Designing a minibinder against mediator subunit 15a

The target is mediator of RNA polymerase II transcription subunit 15a isoform X1, from Tarenaya hassleriana.

Target sequence: MVWRPPVLDRARDDDHNWRVRLPPGSRLTIVTRIAETIDRCISFSVPVNELRRIAARFEERVYRNAVDQIDYLRIIATRMVIMETKYLSSADSCAPSKS

Starting minibinder, 78 residues: SEEEEAEEEWERDINEALKLAAEELEALLEEIEEELEEEGGASEEAKKRLKRIRKRIRRAFKEIANFLKSAFRYQKRQ

Co-folded model of the target and the binder:
Amino acid sequence: MVWRPPVLDRARDDDHNWRVRLPPGSRLTIVTRIAETIDRCISFSVPVNELRRIAARFEERVYRNAVDQIDYLRIIATRMVIMETKYLSSADSCAPSKS
Amino acid sequence: SEEEEAEEEWERDINEALKLAAEELEALLEEIEEELEEEGGASEEAKKRLKRIRKRIRRAFKEIANFLKSAFRYQKRQ
């Protein structure tokens, strides 16, 4: 099936779509956190703009492919937990909670 | 009250998503523990590593849960 450009009609398939129910700004907040997580996982420096672009592409793919809000959140959470766990296992730090 | 219902729904969905993700990881850990038991008394090092991995996973889940709840709030609450 070839994907068509956005429909110019007013009637979209989004009224019953979980995507409409997301809080505004939540996607940007998630993208920002993903970029921060990627930055911690890599050992070389990447410009902030590029980190954000990578994170945004990943988030958009999950957003478009997820079947509902729970599926979207589960995939995001699972990927972030895996990255956090992988980083912690390579570093000696059980991050001290004292400051 | 409609705002209260929306926030309750978001919290339920976040909790359900985290529950599903945790169940997947927990099932994997149980499989690993079963194999270690079959070896007839897994080494103490293996048991310690599993305990550390569980702690790290729980911390990561707490961080992600707090983050998602913050990202999905309607407005700041009093």

All structures and binding effects here come from computation, not measurement.

What do the binder substitutions F67Q and A71R do to the strength of the complex? They are predicted to weaken it. On the binder's second helix, F67 lies against target T29, I30 and R33, while glutamine keeps only R33. Arginine at 71 trades alanine's contact with target T29 for a hydrogen bond to the P24 backbone, and the pose shifts. Polar side chains seem a poor match for this patch. The starting design remains the template, the best design so far, on which each trial builds.

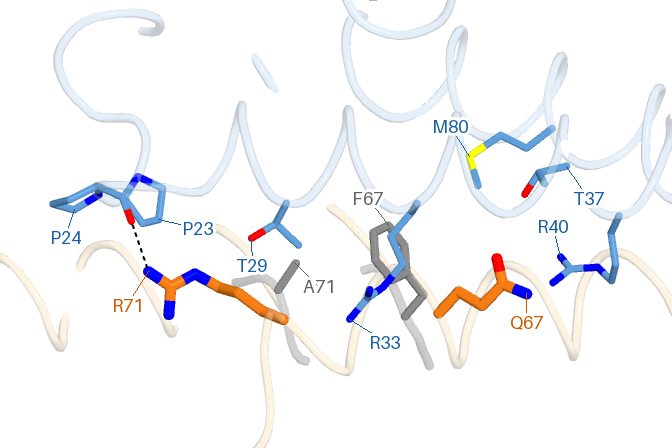
F67Q and A71R near target P24, T29 and R33, with old side chains in gray, new ones in orange and target residues in blue. Only one of the repeated predictions is pictured each time, with dashes for its possible hydrogen bonds; only those that persist from model to model count as bonds in the text.

Is the L68F and A71I variant an improvement or a regression? A large improvement in predicted binding. L68 touches only target L73, whereas phenylalanine also reaches I30 and A77. Isoleucine at 71 extends alanine's contact with target T29 to S26 and I30. The larger hydrophobic side chains probably fill this largely nonpolar surface better, though neither can be credited alone. Both enter the template.

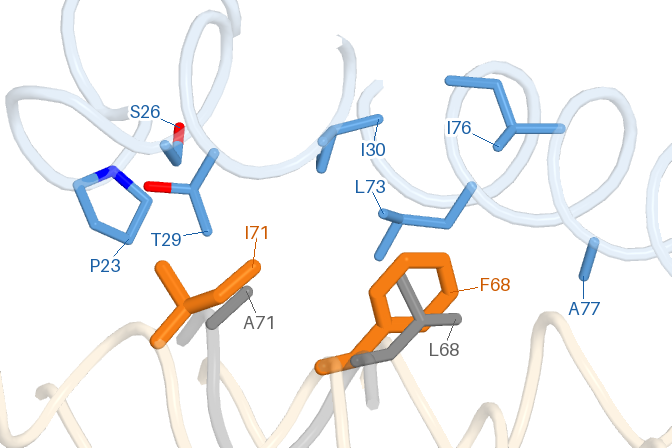
L68F and A71I with target S26, T29, I30, L73 and A77.

Will W10F and Q75I let the binder engage the target more strongly? Yes, the prediction is stronger binding. On the first helix, phenylalanine keeps tryptophan's contacts with target P23, Q69 and L73 and adds L22 and S26, so the smaller ring may sit more snugly. Isoleucine at 75 gives up glutamine's hydrogen bond to the target's P24 backbone and rests on G25, S26 and T29. Both substitutions are carried forward.

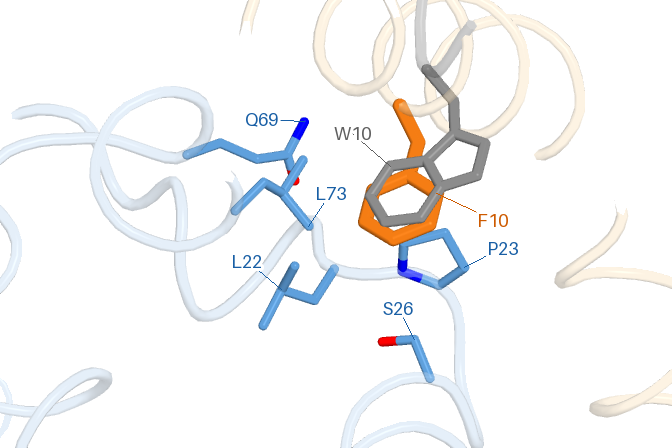
W10F among target L22, P23, S26, Q69 and L73.

Is the A6Q and A60K variant worth pursuing? No, it is expected to bind far worse. A6 only grazes target R21, and glutamine finds no lasting partner. Lysine at 60 turns alanine's contact with target E84 into a salt bridge and also touches V81. Those changes hardly explain the drop, but elsewhere binder F10 loses target L22, S26 and L73. The template stays.

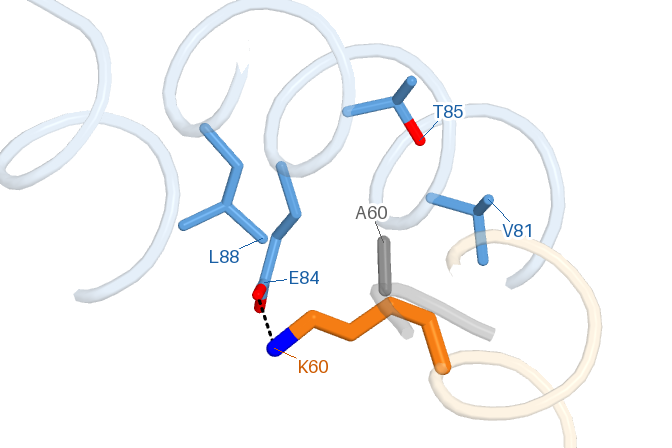
A60K beside target V81, E84, T85 and L88.

How do I57V and F61L affect the complex? They weaken it in the model. Valine keeps isoleucine's contact with target T85 and adds V81, and leucine meets V81 as phenylalanine does. Smaller side chains may cover the target helix less fully, and binder F10 again loses contacts. Neither is kept.

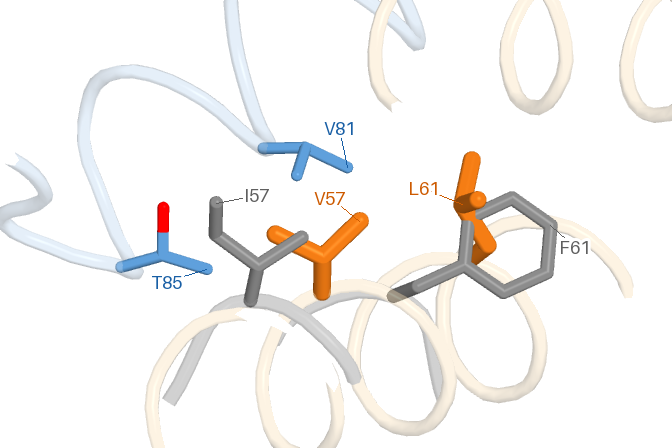
I57V and F61L facing target V81 and T85.

Are E24Q and R59W a step forward or back from the template? A long step back, by prediction. E24 forms a salt bridge with target R74 and a hydrogen bond with T78, while neutral glutamine manages only a hydrogen bond to R74. Tryptophan at 59 gives up arginine's contact with target L88 and merely brushes E84. Either loss could matter, and both substitutions are dropped.

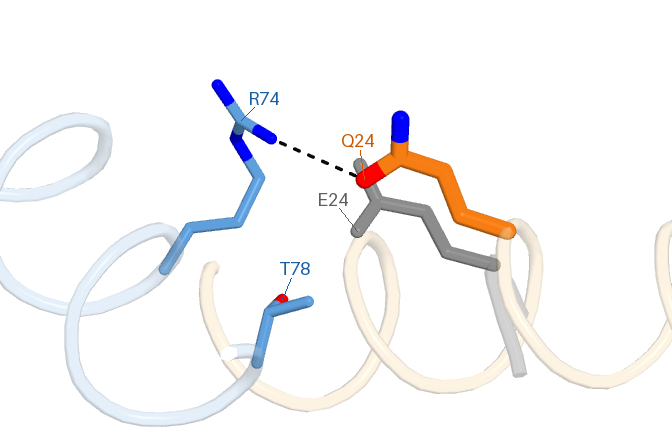
E24Q with target R74 and T78.

Will F61L and I75Q give the binder a firmer hold? No, the computed hold is weaker. Leucine at 61 still touches target V81. Restoring glutamine at 75 recovers the hydrogen bond to the target's P24 backbone but abandons S26 and T29. That bond evidently cannot offset the other changes, although F61L prevents a clean verdict on position 75. The template stands.

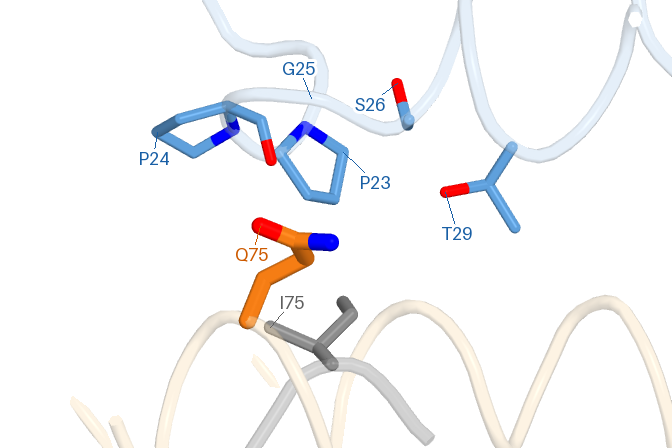
I75Q near target P23, P24, G25, S26 and T29, with the old binder laid onto the new pose.

Do A17S and I57Q merit following up? No, predicted binding is far worse, and the binder cannot be placed with confidence. In the template, A17 sits against target L73 and R74, and I57 against T85. Polar groups may be costly to bury at these sites, but there are no reliable new contacts to check. Both are discarded.

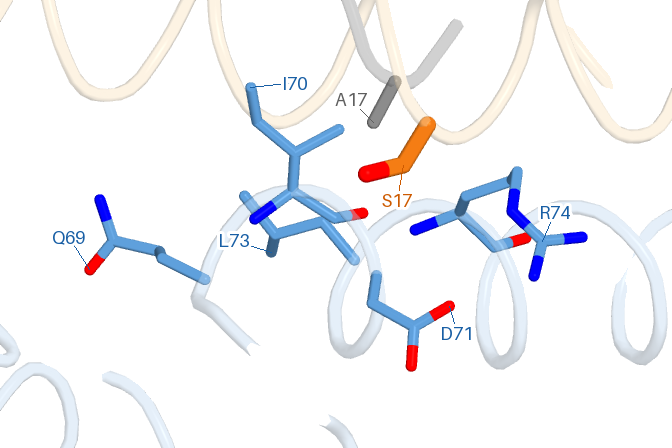
A17S near target I70, L73 and R74, with the variant laid onto the earlier design's pose.

What happens to the complex with A17L and I71V? It is predicted to weaken sharply, again without a trustworthy pose. Leucine may be too bulky for alanine's spot against target L73 and R74, while valine shortens the side chain that meets target I30. Alanine may suit position 17 by being both small and nonpolar, though neither replacement is tested alone. The template is unchanged.

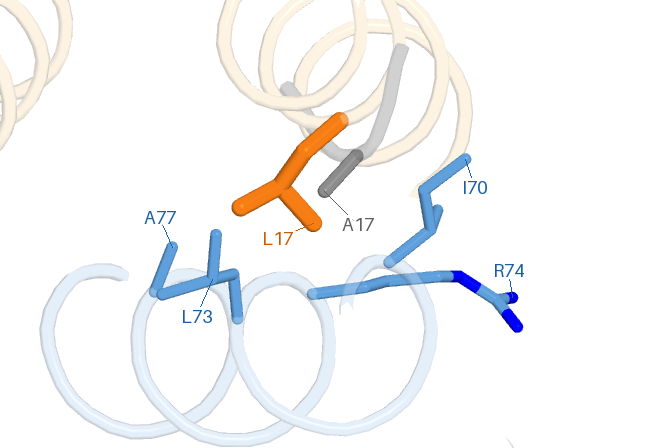
A17L beside target I70, L73, R74 and A77.

Is the D13W and F68Y variant a gain or a loss? A heavy loss in modelled binding, with the pose uncertain. The template's D13 hydrogen-bonds to target Q69 and touches I70, a place where tryptophan may not fit. F68 nestles among target I30, L73, A77 and M80, nonpolar neighbours that offer little to a tyrosine hydroxyl. Neither substitution survives.

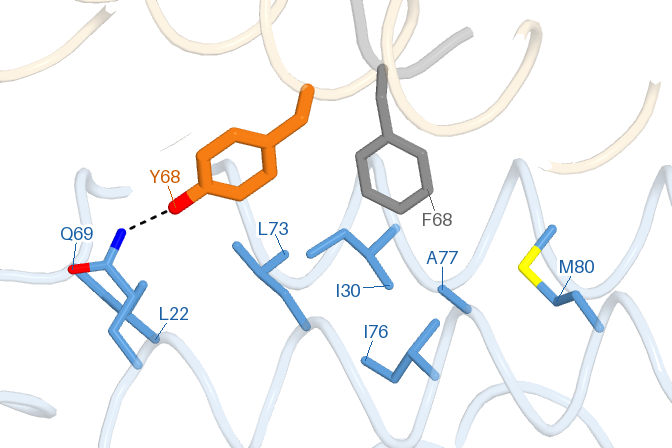
F68Y among target I30, L73, I76, A77 and M80.

Will F10E and I14G tighten the interaction? No, it is expected to be much weaker, and no dependable pose emerges. Glutamate puts a charge where the F10 ring meets target L22, P23 and L73. I14 only skims target L73, but glycine tends to destabilize helices, so the binder's fold could suffer too. The template is retained.

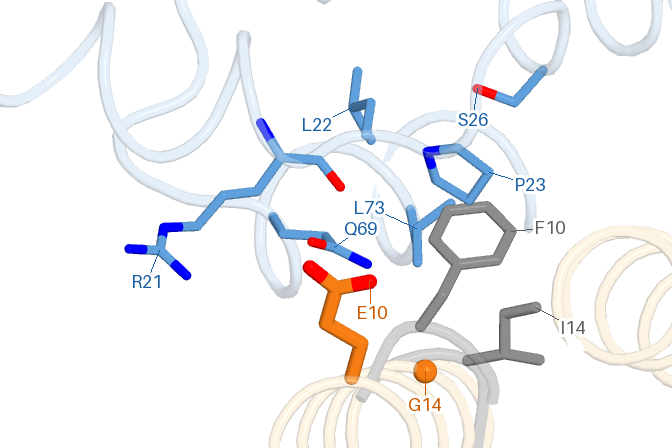
F10E and I14G near target L22, P23, S26, Q69 and L73.

Is the F10L and Y74R variant worth taking further? No, its predicted binding is far poorer. Leucine keeps only target P23 of the ring's partners, and binder F68, F72 and I75 also shed contacts. The binder's position 74 makes just glancing contact with target T29 as either tyrosine or arginine. F10L is thus the likelier cause, suggesting that hydrophobicity alone is not enough there. Both are set aside.

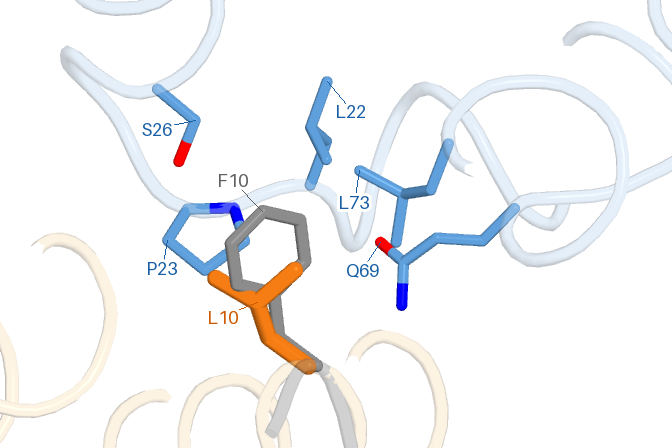
F10L with target L22, P23, S26, Q69 and L73.

What do D13T and A60K do to binding strength? Nothing notable, according to the prediction. Threonine loses aspartate's hydrogen bond to target Q69 but stays against Q69 and I70, and lysine again forms a salt bridge with target E84. Both may be tolerated, or their effects may cancel. This casts suspicion on A6Q in the earlier A60K variant. The template stays.

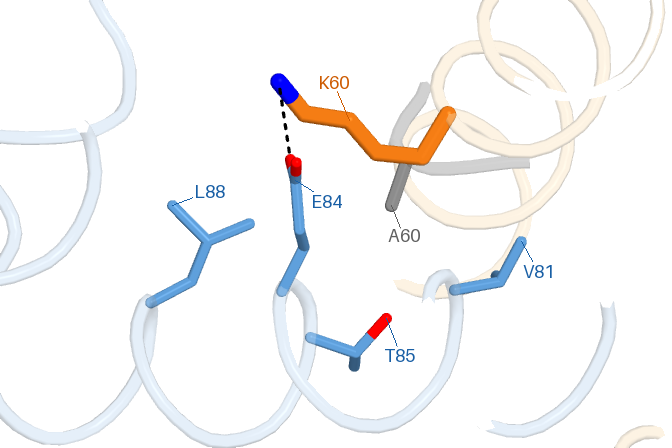
A60K near target V81, E84, T85 and L88.

Do A6E and R59P improve on the template or fall behind it? They fall far behind in computed binding. Alanine's light touch on target R21 and arginine's contact with L88 are gone, and neither replacement holds on to the target. Proline lacks the backbone NH that a helix needs and may distort the second helix, though position 6 is also a suspect. Neither is adopted.

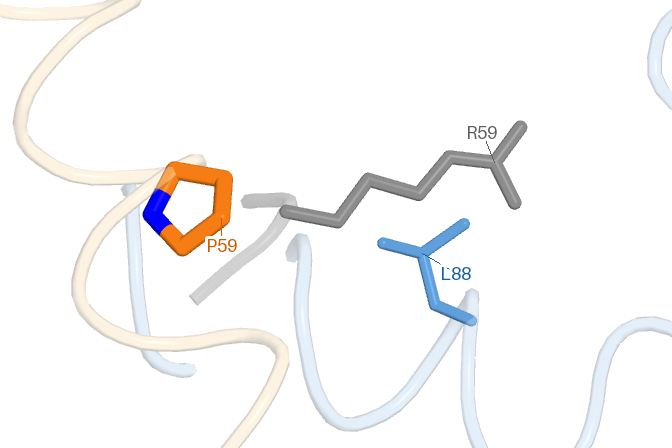
R59P opposite target L88.

Will E24Q and F61I help the binder grip the target? No, the predicted grip is much weaker. Glutamine again keeps a hydrogen bond to target R74 but loses the salt bridge and the bond to T78. Isoleucine, like phenylalanine, touches target V81. Large drops in both E24Q variants suggest that the charge matters, although each carries another substitution. The template holds.

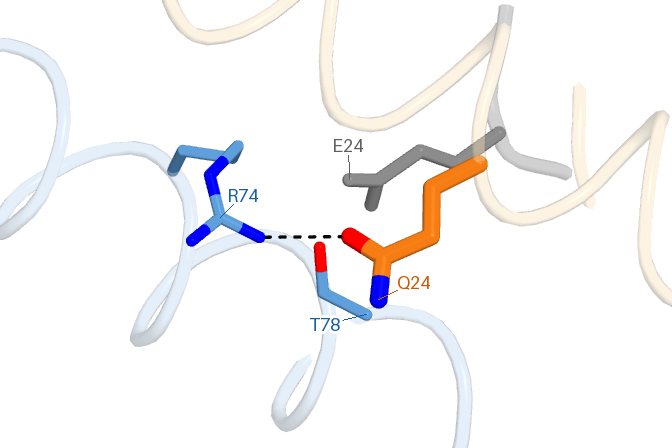
E24Q facing target R74 and T78.

Is the R56A and F61L variant a promising one? No, it is modelled to bind worse. R56 runs along target L88 and S89 and forms a salt bridge with D92, whereas alanine keeps only L88. Leucine at 61 retains target V81. Every F61L variant shows a similar decline, so the lost salt bridge cannot be singled out. Both are left out.

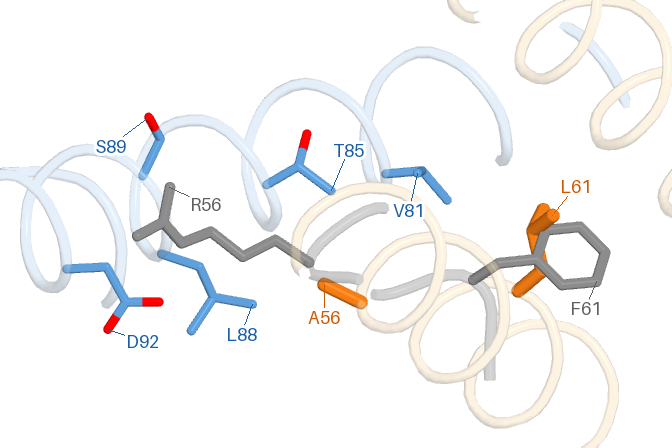
R56A and F61L along target V81, T85, L88, S89 and D92.

How do F10M and I64Y change the strength of the complex? They are predicted to weaken it greatly. Flexible methionine keeps only target Q69 from the ring's contacts. Tyrosine at 64 retains isoleucine's contacts with target M80 and V81 and gains a hydrogen bond to T37, but loses A77. Lost nonpolar packing probably outweighs the new bond, and the template is kept.

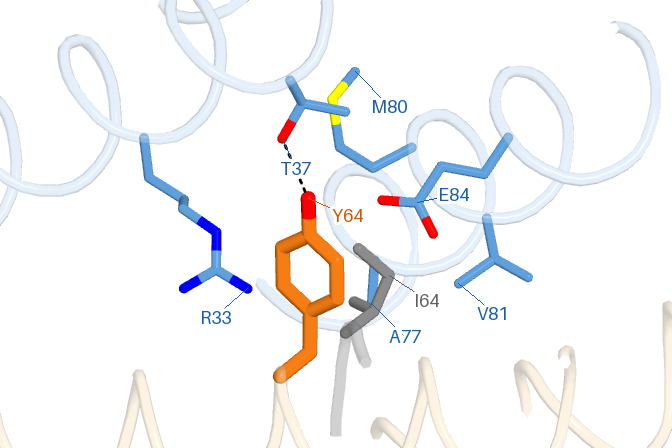
I64Y among target T37, A77, M80 and V81.

The best design overall carries W10F, L68F, A71I and Q75I. It has a confidently modelled interface and is predicted to bind far better than the starting design.

Final sequence: SEEEEAEEEFERDINEALKLAAEELEALLEEIEEELEEEGGASEEAKKRLKRIRKRIRRAFKEIANFFKSIFRYIKRQ

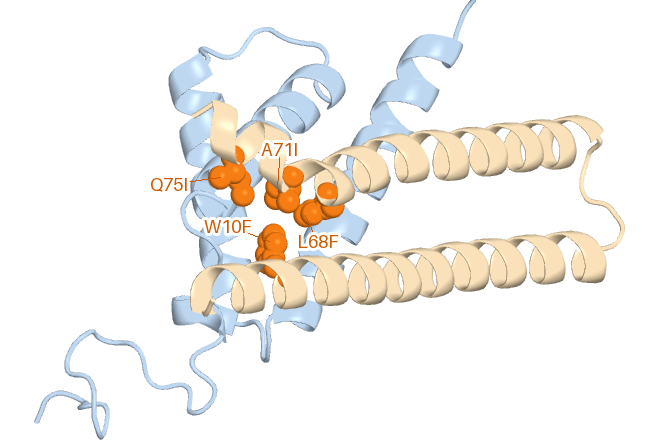
The whole final complex, with the target in pale blue, the binder in pale orange and side chains that differ from the start as orange spheres.

For this target, the predictions favor well-fitted hydrophobic side chains on both binder helices. Phenylalanine suits position 10, against target L22, P23 and L73, and positions 67 and 68, around target I30. Isoleucine suits 71 and 75, along the target's stretch from G25 to I30. The best design also keeps a small alanine at 17 against target L73, and covers target V81 and T85 with I57, F61 and I64. Around this core, the predictions favor complementary charge, most clearly glutamate at 24 facing target R74. Binder E9 and R56 also pair with target R21 and D92, with less evidence for their importance.

The predictions argue against polar groups in the hydrophobic patches, replacing the rings at 10 and 61 with aliphatic side chains, changing the alanines at 6 and 17, and putting proline or glycine within the helices. Since the substitutions all come in pairs, these preferences are inferences, firmest where the same position fares similarly across trials.